The target was formate dehydrogenase from Pseudoteredinibacter isoporae.

Target sequence: MNSQSLINMAKQIIANQAIADPREAADALVLHLKKFWAPQMRKELTEALEKNPDYSSDVLNHAIRDLQ

Starting nanobody, numbered sequentially along the chain: QVQLVESGGGSVQAGGSLRLSCAASGKTFNTFIYGWFRQAPGKEREGVAALNVGDGSTYYADSVKGRFTVSLDNAKNTVYLQMNSLKPEDTALYYCAALATVLDSSGKPVVQDYWGQGTQVTVSA

Modelled complex:
């Protein structure tokens, strides 16, 4: 339940940024997550995507790598 | 151009309930996520709950699951946090936040954050 909600919220942020280049989109997402998501939320997102790679994307994969 | 004003904080004994309100005003039609955060003195800010406006899905921190409920009244542009079974550990300054799509000076869509000033919740044993 929380896992899918966090993934969907991250996807919604990506969609609203409307950035075509996937690397640029990932960089923008990372900046947003570091600014707005509390550390435990960022950790929960990363764990969720690692457990559910089918719900991930190139943008999300880049973003969670850079959150390290 | 979104303003957020929290209300409903106060003091309550453990086991009690409070409902926080976050009134959103301004250009709220592009808001797509609302969130509640809290921060106690000397601690890091903690995400408490969030709501995706589009699909209605919610997030809750493990520490509040089953006790807190986030909801949105679109007619009033008001987000609520119902807090039940309150514990002294819930004592904090609670902030409302919103994410909206806005246009920058070049007309490019960007995601902009908005924050309220916070409302104090104090739970005594």
């Amino acid at each position: 339940m929380n896992s899918q909600s966090l993934i969907n919220m991250a996807k919604q942020i990506i969609a609203n940024q409307a950035i075509a280049d996937p690397r640029e989109a990932a960089d923008a997402l990372v900046l947003h997550l570091k600014k707005f998501w509390a550390p435990q939320m960022r950790k929960e997102l990363t764990e969720a995507l690692e457990k559910n790679p089918d719900y991930s994307s190139d943008v999300l994969n880049h973003a969670i790598r850079d959150l390290q | 151009q979104v303003q957020l004003v929290e209300s409903g904080g106060g003091s309550v004994q453990a086991g009690g309930s409070l409902r926080l309100s976050c009134a959103a005003s301004g250009k709220t039609f592009n808001t797509f996520i609302y969130g509640w955060f809290r921060q106690a003195p000397g601690k890091e800010r903690e995400g408490v709950a969030a709501l995706n406006v589009g699909d209605g899905s919610t997030y809750y921190a493990d520490s509040v699951k089953g006790r807190f409920t986030v909801s949105l009244d679109n007619a009033k542009n008001t987000v609520y946090l119902q807090m039940n079974s309150l514990k002294p550990e819930d004592t904090a300054l609670y902030y409302c936040a919103a994410l909206a799509t806005v246009l920058d000076s070049s007309g490019k869509p960007v995601v902009q954050d908005y924050w309220g000033q916070g409302t104090q919740v104090t739970v005594s044993a």

Every structure and effect reported here came from computational prediction, not from measurement.

## Step 1: L51E/S57W

Variant L51E/S57W, assessed against the target, showed a large predicted loss in affinity. In the starting design, which served as the parent, CDR2 residues Leu51 and Ser57 grazed target Met9, with Ser57 also near target Ser5. The variant could not be placed reliably on the target. Either the new charge or the bulky indole may have disturbed the loop, and neither edit was kept.

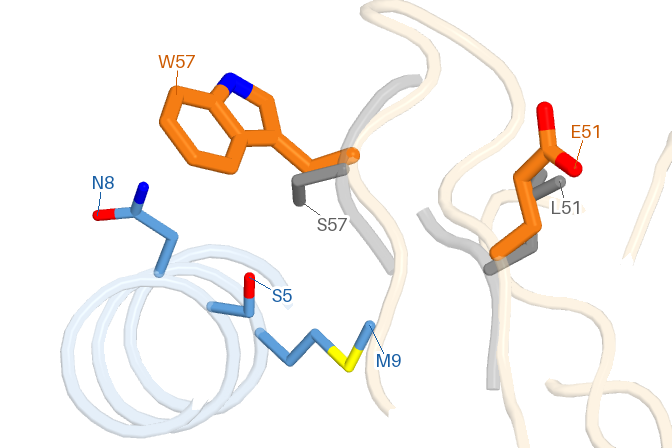
L51E/S57W laid onto the parent's pose near target Ser5, Asn8 and Met9, with old side chains gray, new ones orange and target residues blue. The close-ups each come from a single predicted structure, whose polar contacts are dashed; some don't hold up in repeat predictions, and the text doesn't count them.

## Step 2: F32Y/S57G

Predicted affinity for the target after F32Y/S57G was sharply reduced. Phe32 in CDR1 had packed against target Gln12, Ile13 and Asn16, whereas binder Ser57 made only marginal contact. No dependable binding mode emerged. The added hydroxyl may have fitted poorly, or glycine may have loosened CDR2, but the two effects could not be separated.

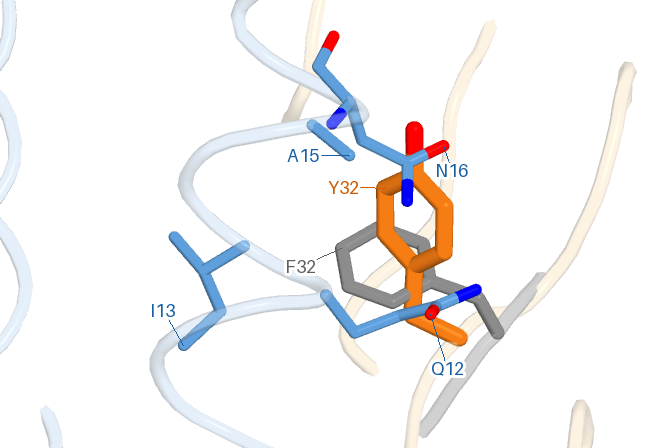
F32Y laid onto the parent's pose beside target Gln12, Ile13, Ala15 and Asn16.

## Step 3: I33V

The prediction for I33V was that binding was far down. Ile33 in CDR1 had rested against target Met9, and with valine the binder's position became uncertain. Valine keeps the branched, nonpolar character of isoleucine but is one carbon smaller, which suggested that this contact depended on reach as well as hydrophobicity.

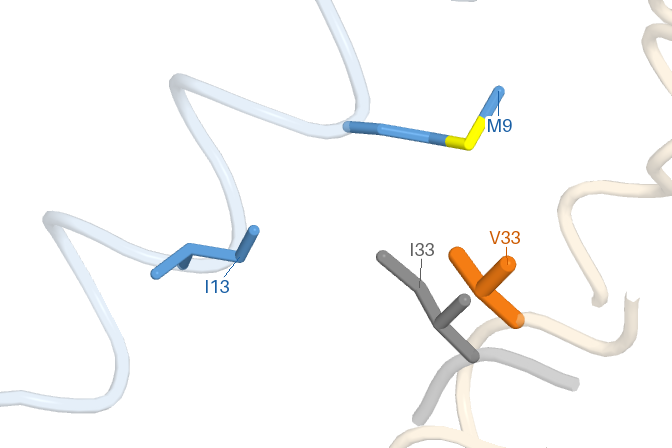
I33V with target Met9 and Ile13.

## Step 4: D113M

All told, the D113M variant was expected to bind about as well as the parent, and it was not adopted. Asp113 in CDR3 had formed a salt bridge with target Lys35; methionine lay against target Phe36 instead. Elsewhere, binder Phe37 lost its packing with target Phe36 and Met41, and binder Tyr59 its hydrogen bond to target Glu44. The new nonpolar contact may have offset these losses.

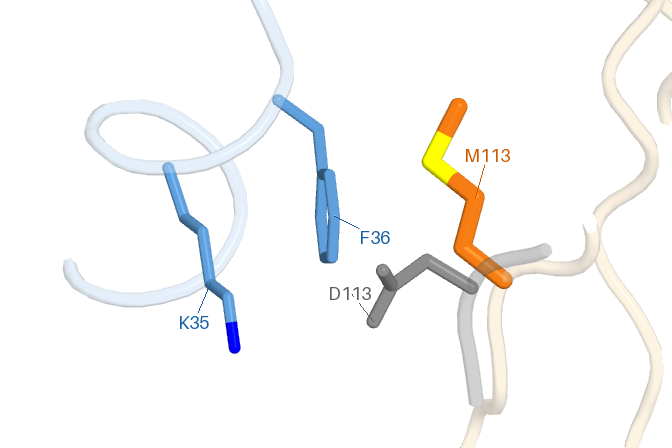
D113M with target Lys35 and Phe36.

## Step 5: A50G

Modelled against the target, variant A50G showed a large loss in affinity. Ala50 in CDR2 had touched target Met9, and the glycine variant gave no trustworthy complex. Removing the methyl group probably cost close packing, and may also have made the backbone too flexible.

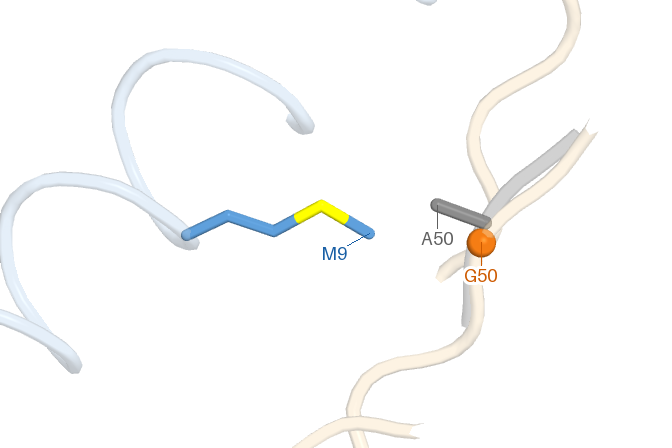
A50G beside target Met9.

## Step 6: G54V

Computed affinity for the target after G54V was improved. Gly54 in CDR2 had made no consistent contact, whereas valine packed against target Gln12. An unfavorable approach between binder Asp62 and target Glu44, both negative, also disappeared. The gain plausibly came from covering more of the target helix, since glutamine offers methylene groups to a nonpolar neighbor. This variant became the parent.

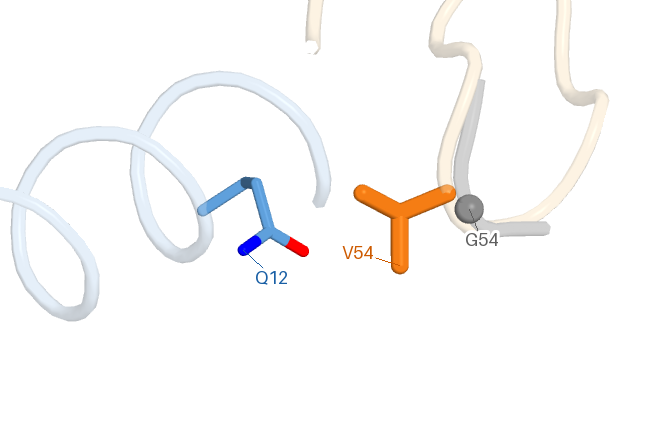
G54V beside target Gln12.

## Step 7: D113V

For D113V, predicted binding was steeply down. Binder Asp113 had both packed against and paired its charge with target Lys35, and the valine variant had no well-defined placement. Loss of the salt bridge was an incomplete explanation, because methionine had been tolerated. Valine branches close to the backbone and may have fitted poorly among this parent's side chains.

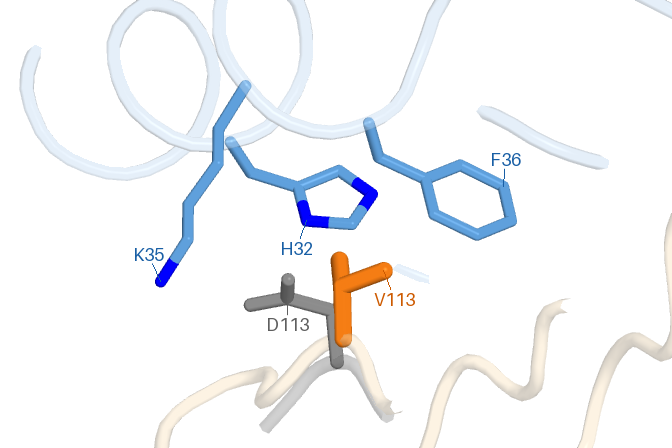
D113V laid onto the parent's pose near target His32, Lys35 and Phe36.

## Step 8: N52L

Overall, the N52L variant was predicted to bind much more weakly. Asn52 in CDR2 had lain against target Met9, and no reliable arrangement was found with leucine. A nonpolar replacement might seem suited to a methionine neighbor, but the flat, polar amide may have fitted the space or supported the loop in a way leucine could not.

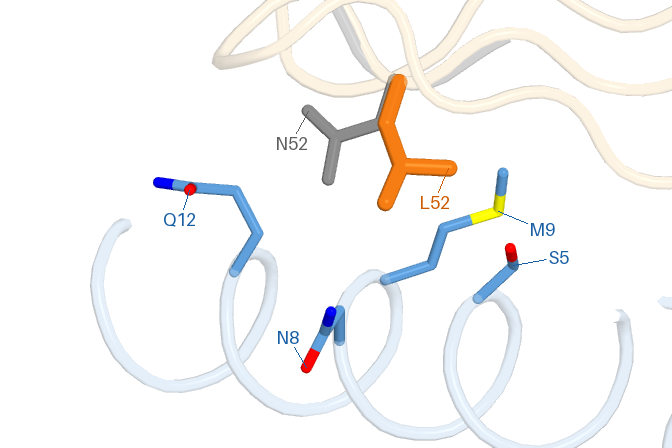
N52L laid onto the parent's pose near target Ser5, Asn8, Met9 and Gln12.

## Step 9: F32H

Variant F32H showed a large computed loss in affinity for the target. The binder's phenyl ring had spanned target Gln12, Ile13 and Asn16, while histidine left the complex unresolved. Aromatic character alone was apparently insufficient, and the smaller, more polar imidazole was probably a poor partner for the target's isoleucine.

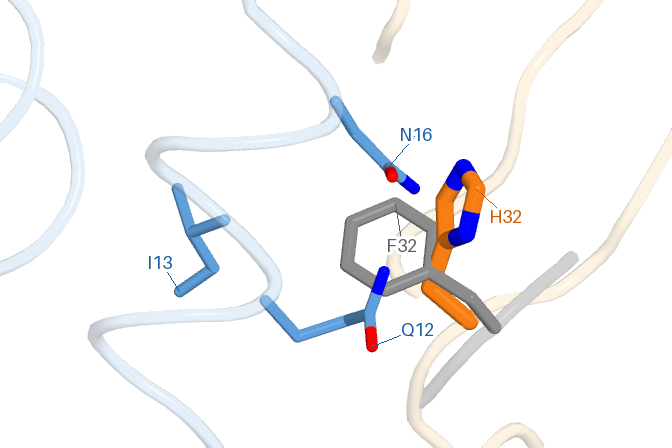
F32H laid onto the parent's pose beside target Gln12, Ile13 and Asn16.

## Step 10: F32K/D113E

After F32K/D113E, predicted affinity was greatly reduced. The edits replaced the ring against target Gln12, Ile13 and Asn16 with a charged chain, and lengthened the acid paired with target Lys35. No new contacts could be assigned with confidence. Losing the ring was a plausible cause, given F32H, but a contribution from glutamate could not be excluded.

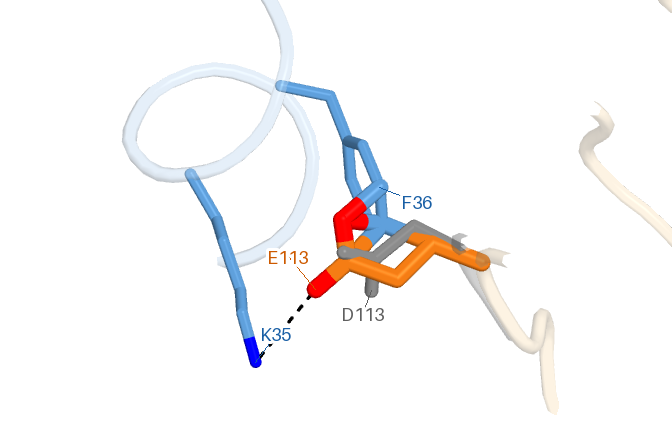
D113E with target Lys35 and Phe36.

## Step 11: D55R/D113N

The call for D55R/D113N was that modelled binding fell substantially. Asp55 in CDR2 had only brushed target Asn8, while binder Asp113 held the salt bridge to target Lys35. The variant found no convincing orientation. One charge was reversed and another removed, and their shares of the loss remained unknown.

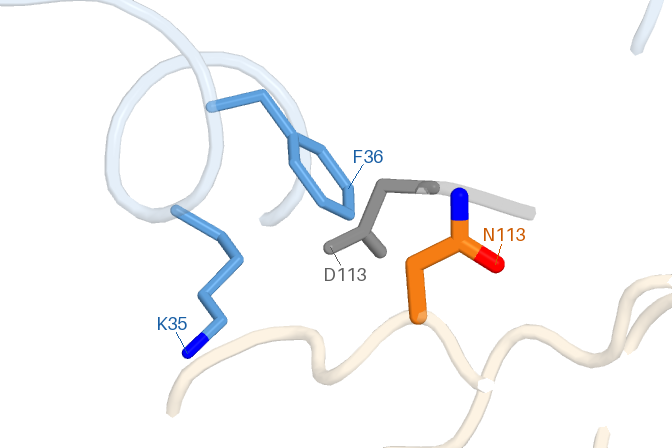
D113N with target Lys35 and Phe36.

## Step 12: I33E

All told, the I33E variant was expected to bind far more weakly. In this parent, binder Ile33 contacted target Met9, Ile13 and Phe36, and with glutamate the binder could not be positioned reliably. Burying a carboxylate among these residues would strip away its water without supplying a countercharge. Together with I33V, this pointed to a need for sufficient nonpolar bulk.

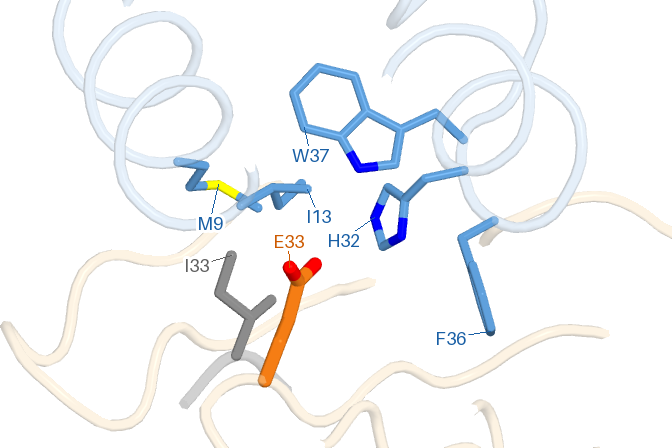
I33E with target Met9, Ile13, His32, Phe36 and Trp37.

## Step 13: L99S/D113V

Variant L99S/D113V, assessed against the target, showed a predicted gain in affinity. Leu99 in CDR3 had packed against target Ile13 and Phe36, whereas serine only skimmed target His32 and Phe36. Binder position 113 exchanged its salt bridge with target Lys35 for valine packing against target Phe36.

D113V alone had been strongly unfavorable in the same parent, so its effect depended on binder position 99. Shrinking the leucine may have made room for valine beside the target's ring, although L99S was never tried alone. Both edits joined G54V in the new parent.

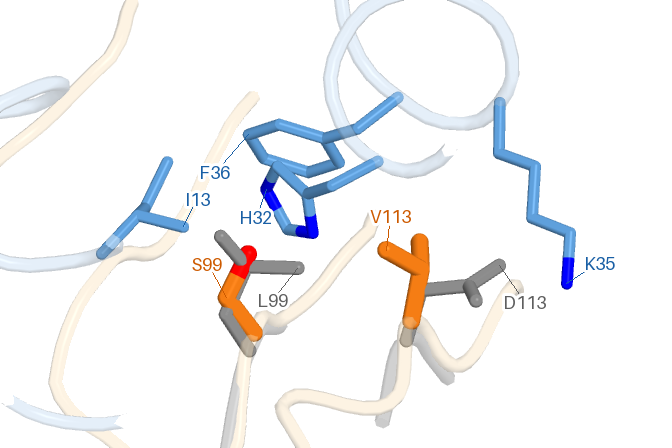
L99S/D113V with target Ile13, His32, Lys35 and Phe36.

## Step 14: N52L/T101S

Modelled affinity after N52L/T101S was much reduced. Binder position 52 traded its packing against target Met9 for a glancing contact with Gln12, and position 101 in CDR3 lost its hydrogen bond to target Asn16. The binder shifted, separating its Phe37, Val54 and Trp115 from target Ala38, Gln12 and Phe36, respectively. The result agreed with the earlier N52L loss, but the effect of T101S was not isolated.

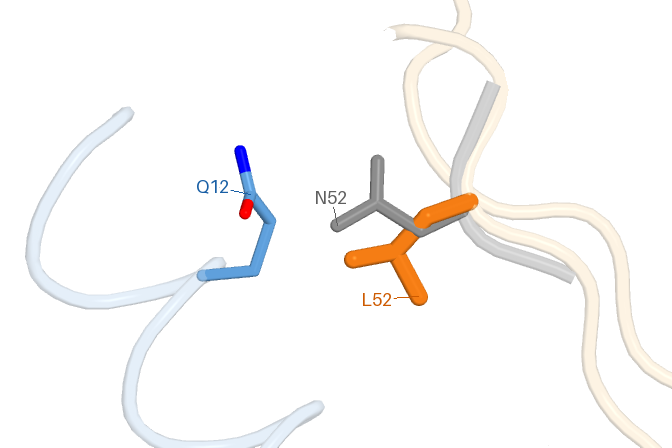
N52L near target Gln12, with the parent laid onto the new pose.

## Step 15: Y59L/A97V

For Y59L/A97V, computed binding was far down. Tyr59 in CDR2 had packed against target Asn2, Leu6, Met41 and Glu44 and hydrogen-bonded to target Gln40 and Glu44. Ala97 in CDR3 had touched target Phe36. The variant's placement was uncertain. Leucine lacks both ring and hydroxyl, and valine may have crowded the target's phenylalanine, so either edit could have mattered.

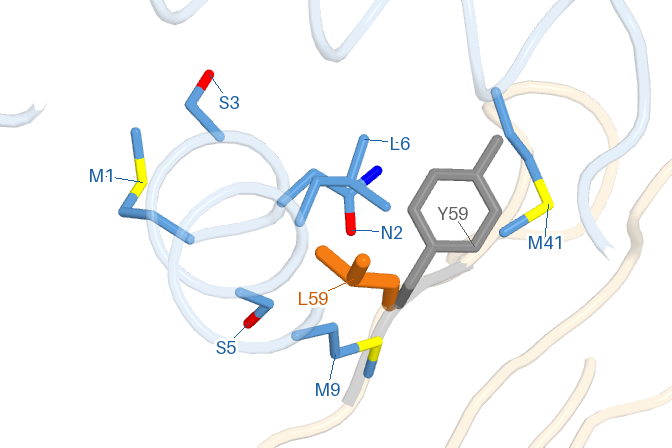
Y59L laid onto the parent's pose near target Asn2, Ser5, Leu6, Met9 and Met41.

## Step 16: L51T/Y59V

Taken as a whole, the L51T/Y59V variant was predicted to bind much more weakly. No credible complex emerged. Valine was probably too short to reproduce binder Tyr59's span from target Leu6 to Glu44. Binder Leu51 had scarcely met target Met9, but replacing it could have altered the support for CDR2.

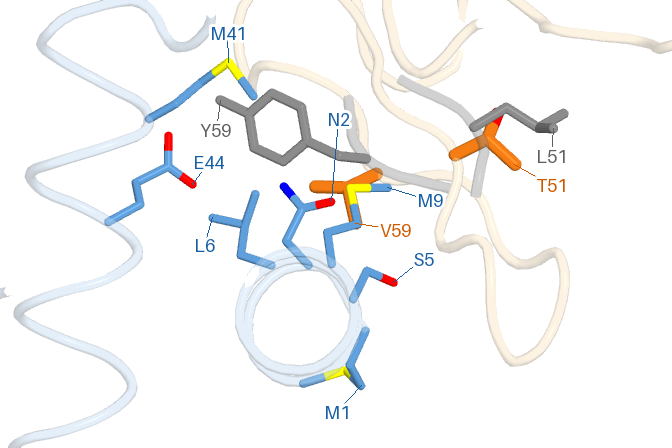
L51T/Y59V laid onto the parent's pose near target Asn2, Leu6, Met9, Met41 and Glu44.

## Step 17: Y59H/A98Y

Modelled against the target, variant Y59H/A98Y showed a large loss in affinity. Its contacts could not be established. Histidine retained a ring and hydrogen-bonding groups, but perhaps lacked tyrosine's reach toward target Gln40 and Glu44. Alternatively, the large side chain replacing Ala98 in CDR3, which had lightly touched target Phe36, may have distorted the loop.

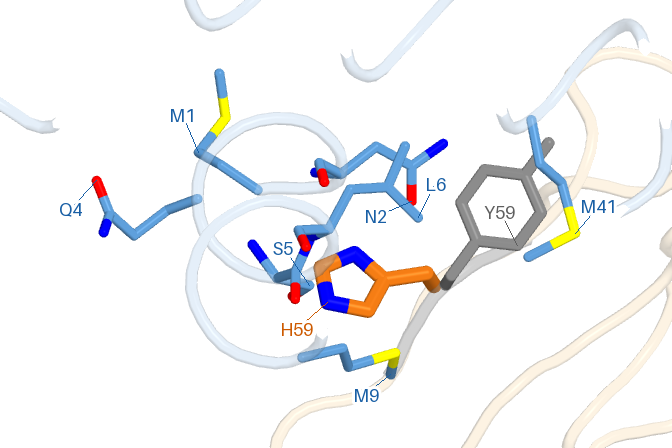
Y59H laid onto the parent's pose near target Asn2, Ser5, Leu6, Met9 and Met41.

## Step 18: A50P/L51I

Expected affinity after A50P/L51I was strongly reduced. Binder Ala50 had sat against target Met9, with Leu51 at the edge of that contact, and the variant had no dependable binding mode. Proline restricts the backbone and removes an amide hydrogen, so it may have disrupted the strand, although isoleucine could also have contributed. The parent was retained.

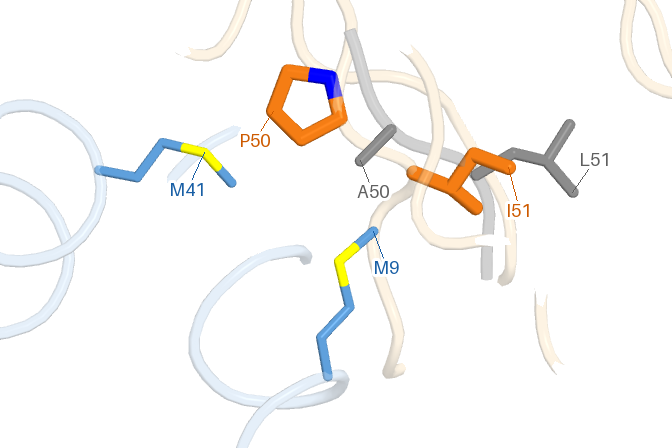
A50P/L51I laid onto the parent's pose near target Met9 and Met41.

## The resulting design

The best design carried G54V/L99S/D113V. It was predicted to bind far better than the starting nanobody, with moderate confidence in its interface.

Final sequence: QVQLVESGGGSVQAGGSLRLSCAASGKTFNTFIYGWFRQAPGKEREGVAALNVVDGSTYYADSVKGRFTVSLDNAKNTVYLQMNSLKPEDTALYYCAASATVLDSSGKPVVQVYWGQGTQVTVSA

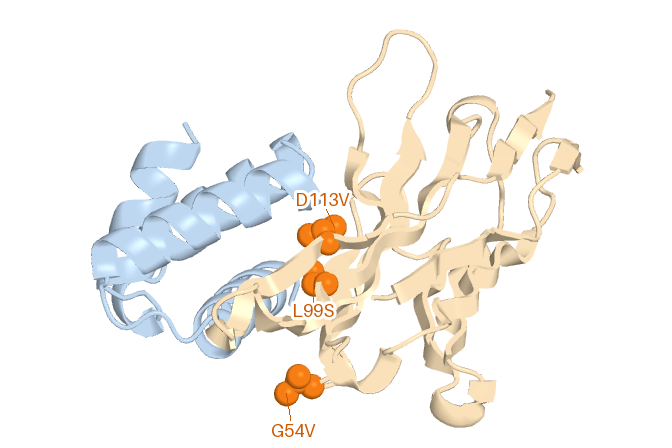
The whole final complex, with the target pale blue, the binder pale orange and the G54V/L99S/D113V side chains as orange spheres.

The predictions favored close, largely nonpolar packing across the target's helices. Target Met9 and Ile13 were best served by a phenyl ring at binder position 32, isoleucine at 33, alanine at 50 and asparagine at 52, while valine at 54 extended the contact at target Gln12. Target Phe36 was surrounded by binder Ile33, Phe37, Ala97, Val113 and Trp115. The salt bridge to target Lys35 was dispensable, but valine at binder position 113 was favored only alongside the small serine at 99.

Binder Tyr59 supplied broad packing and hydrogen bonds to target Gln40 and Glu44, and binder Thr101 a hydrogen bond to target Asn16. Both appeared worth keeping, though they were changed only in paired edits. The predictions argued against charge at binder position 33, shorter side chains at 33 or 50, histidine at 32 and leucine at 52. They favored added nonpolar surface only where its shape appeared to suit both the target and the neighboring binder residues.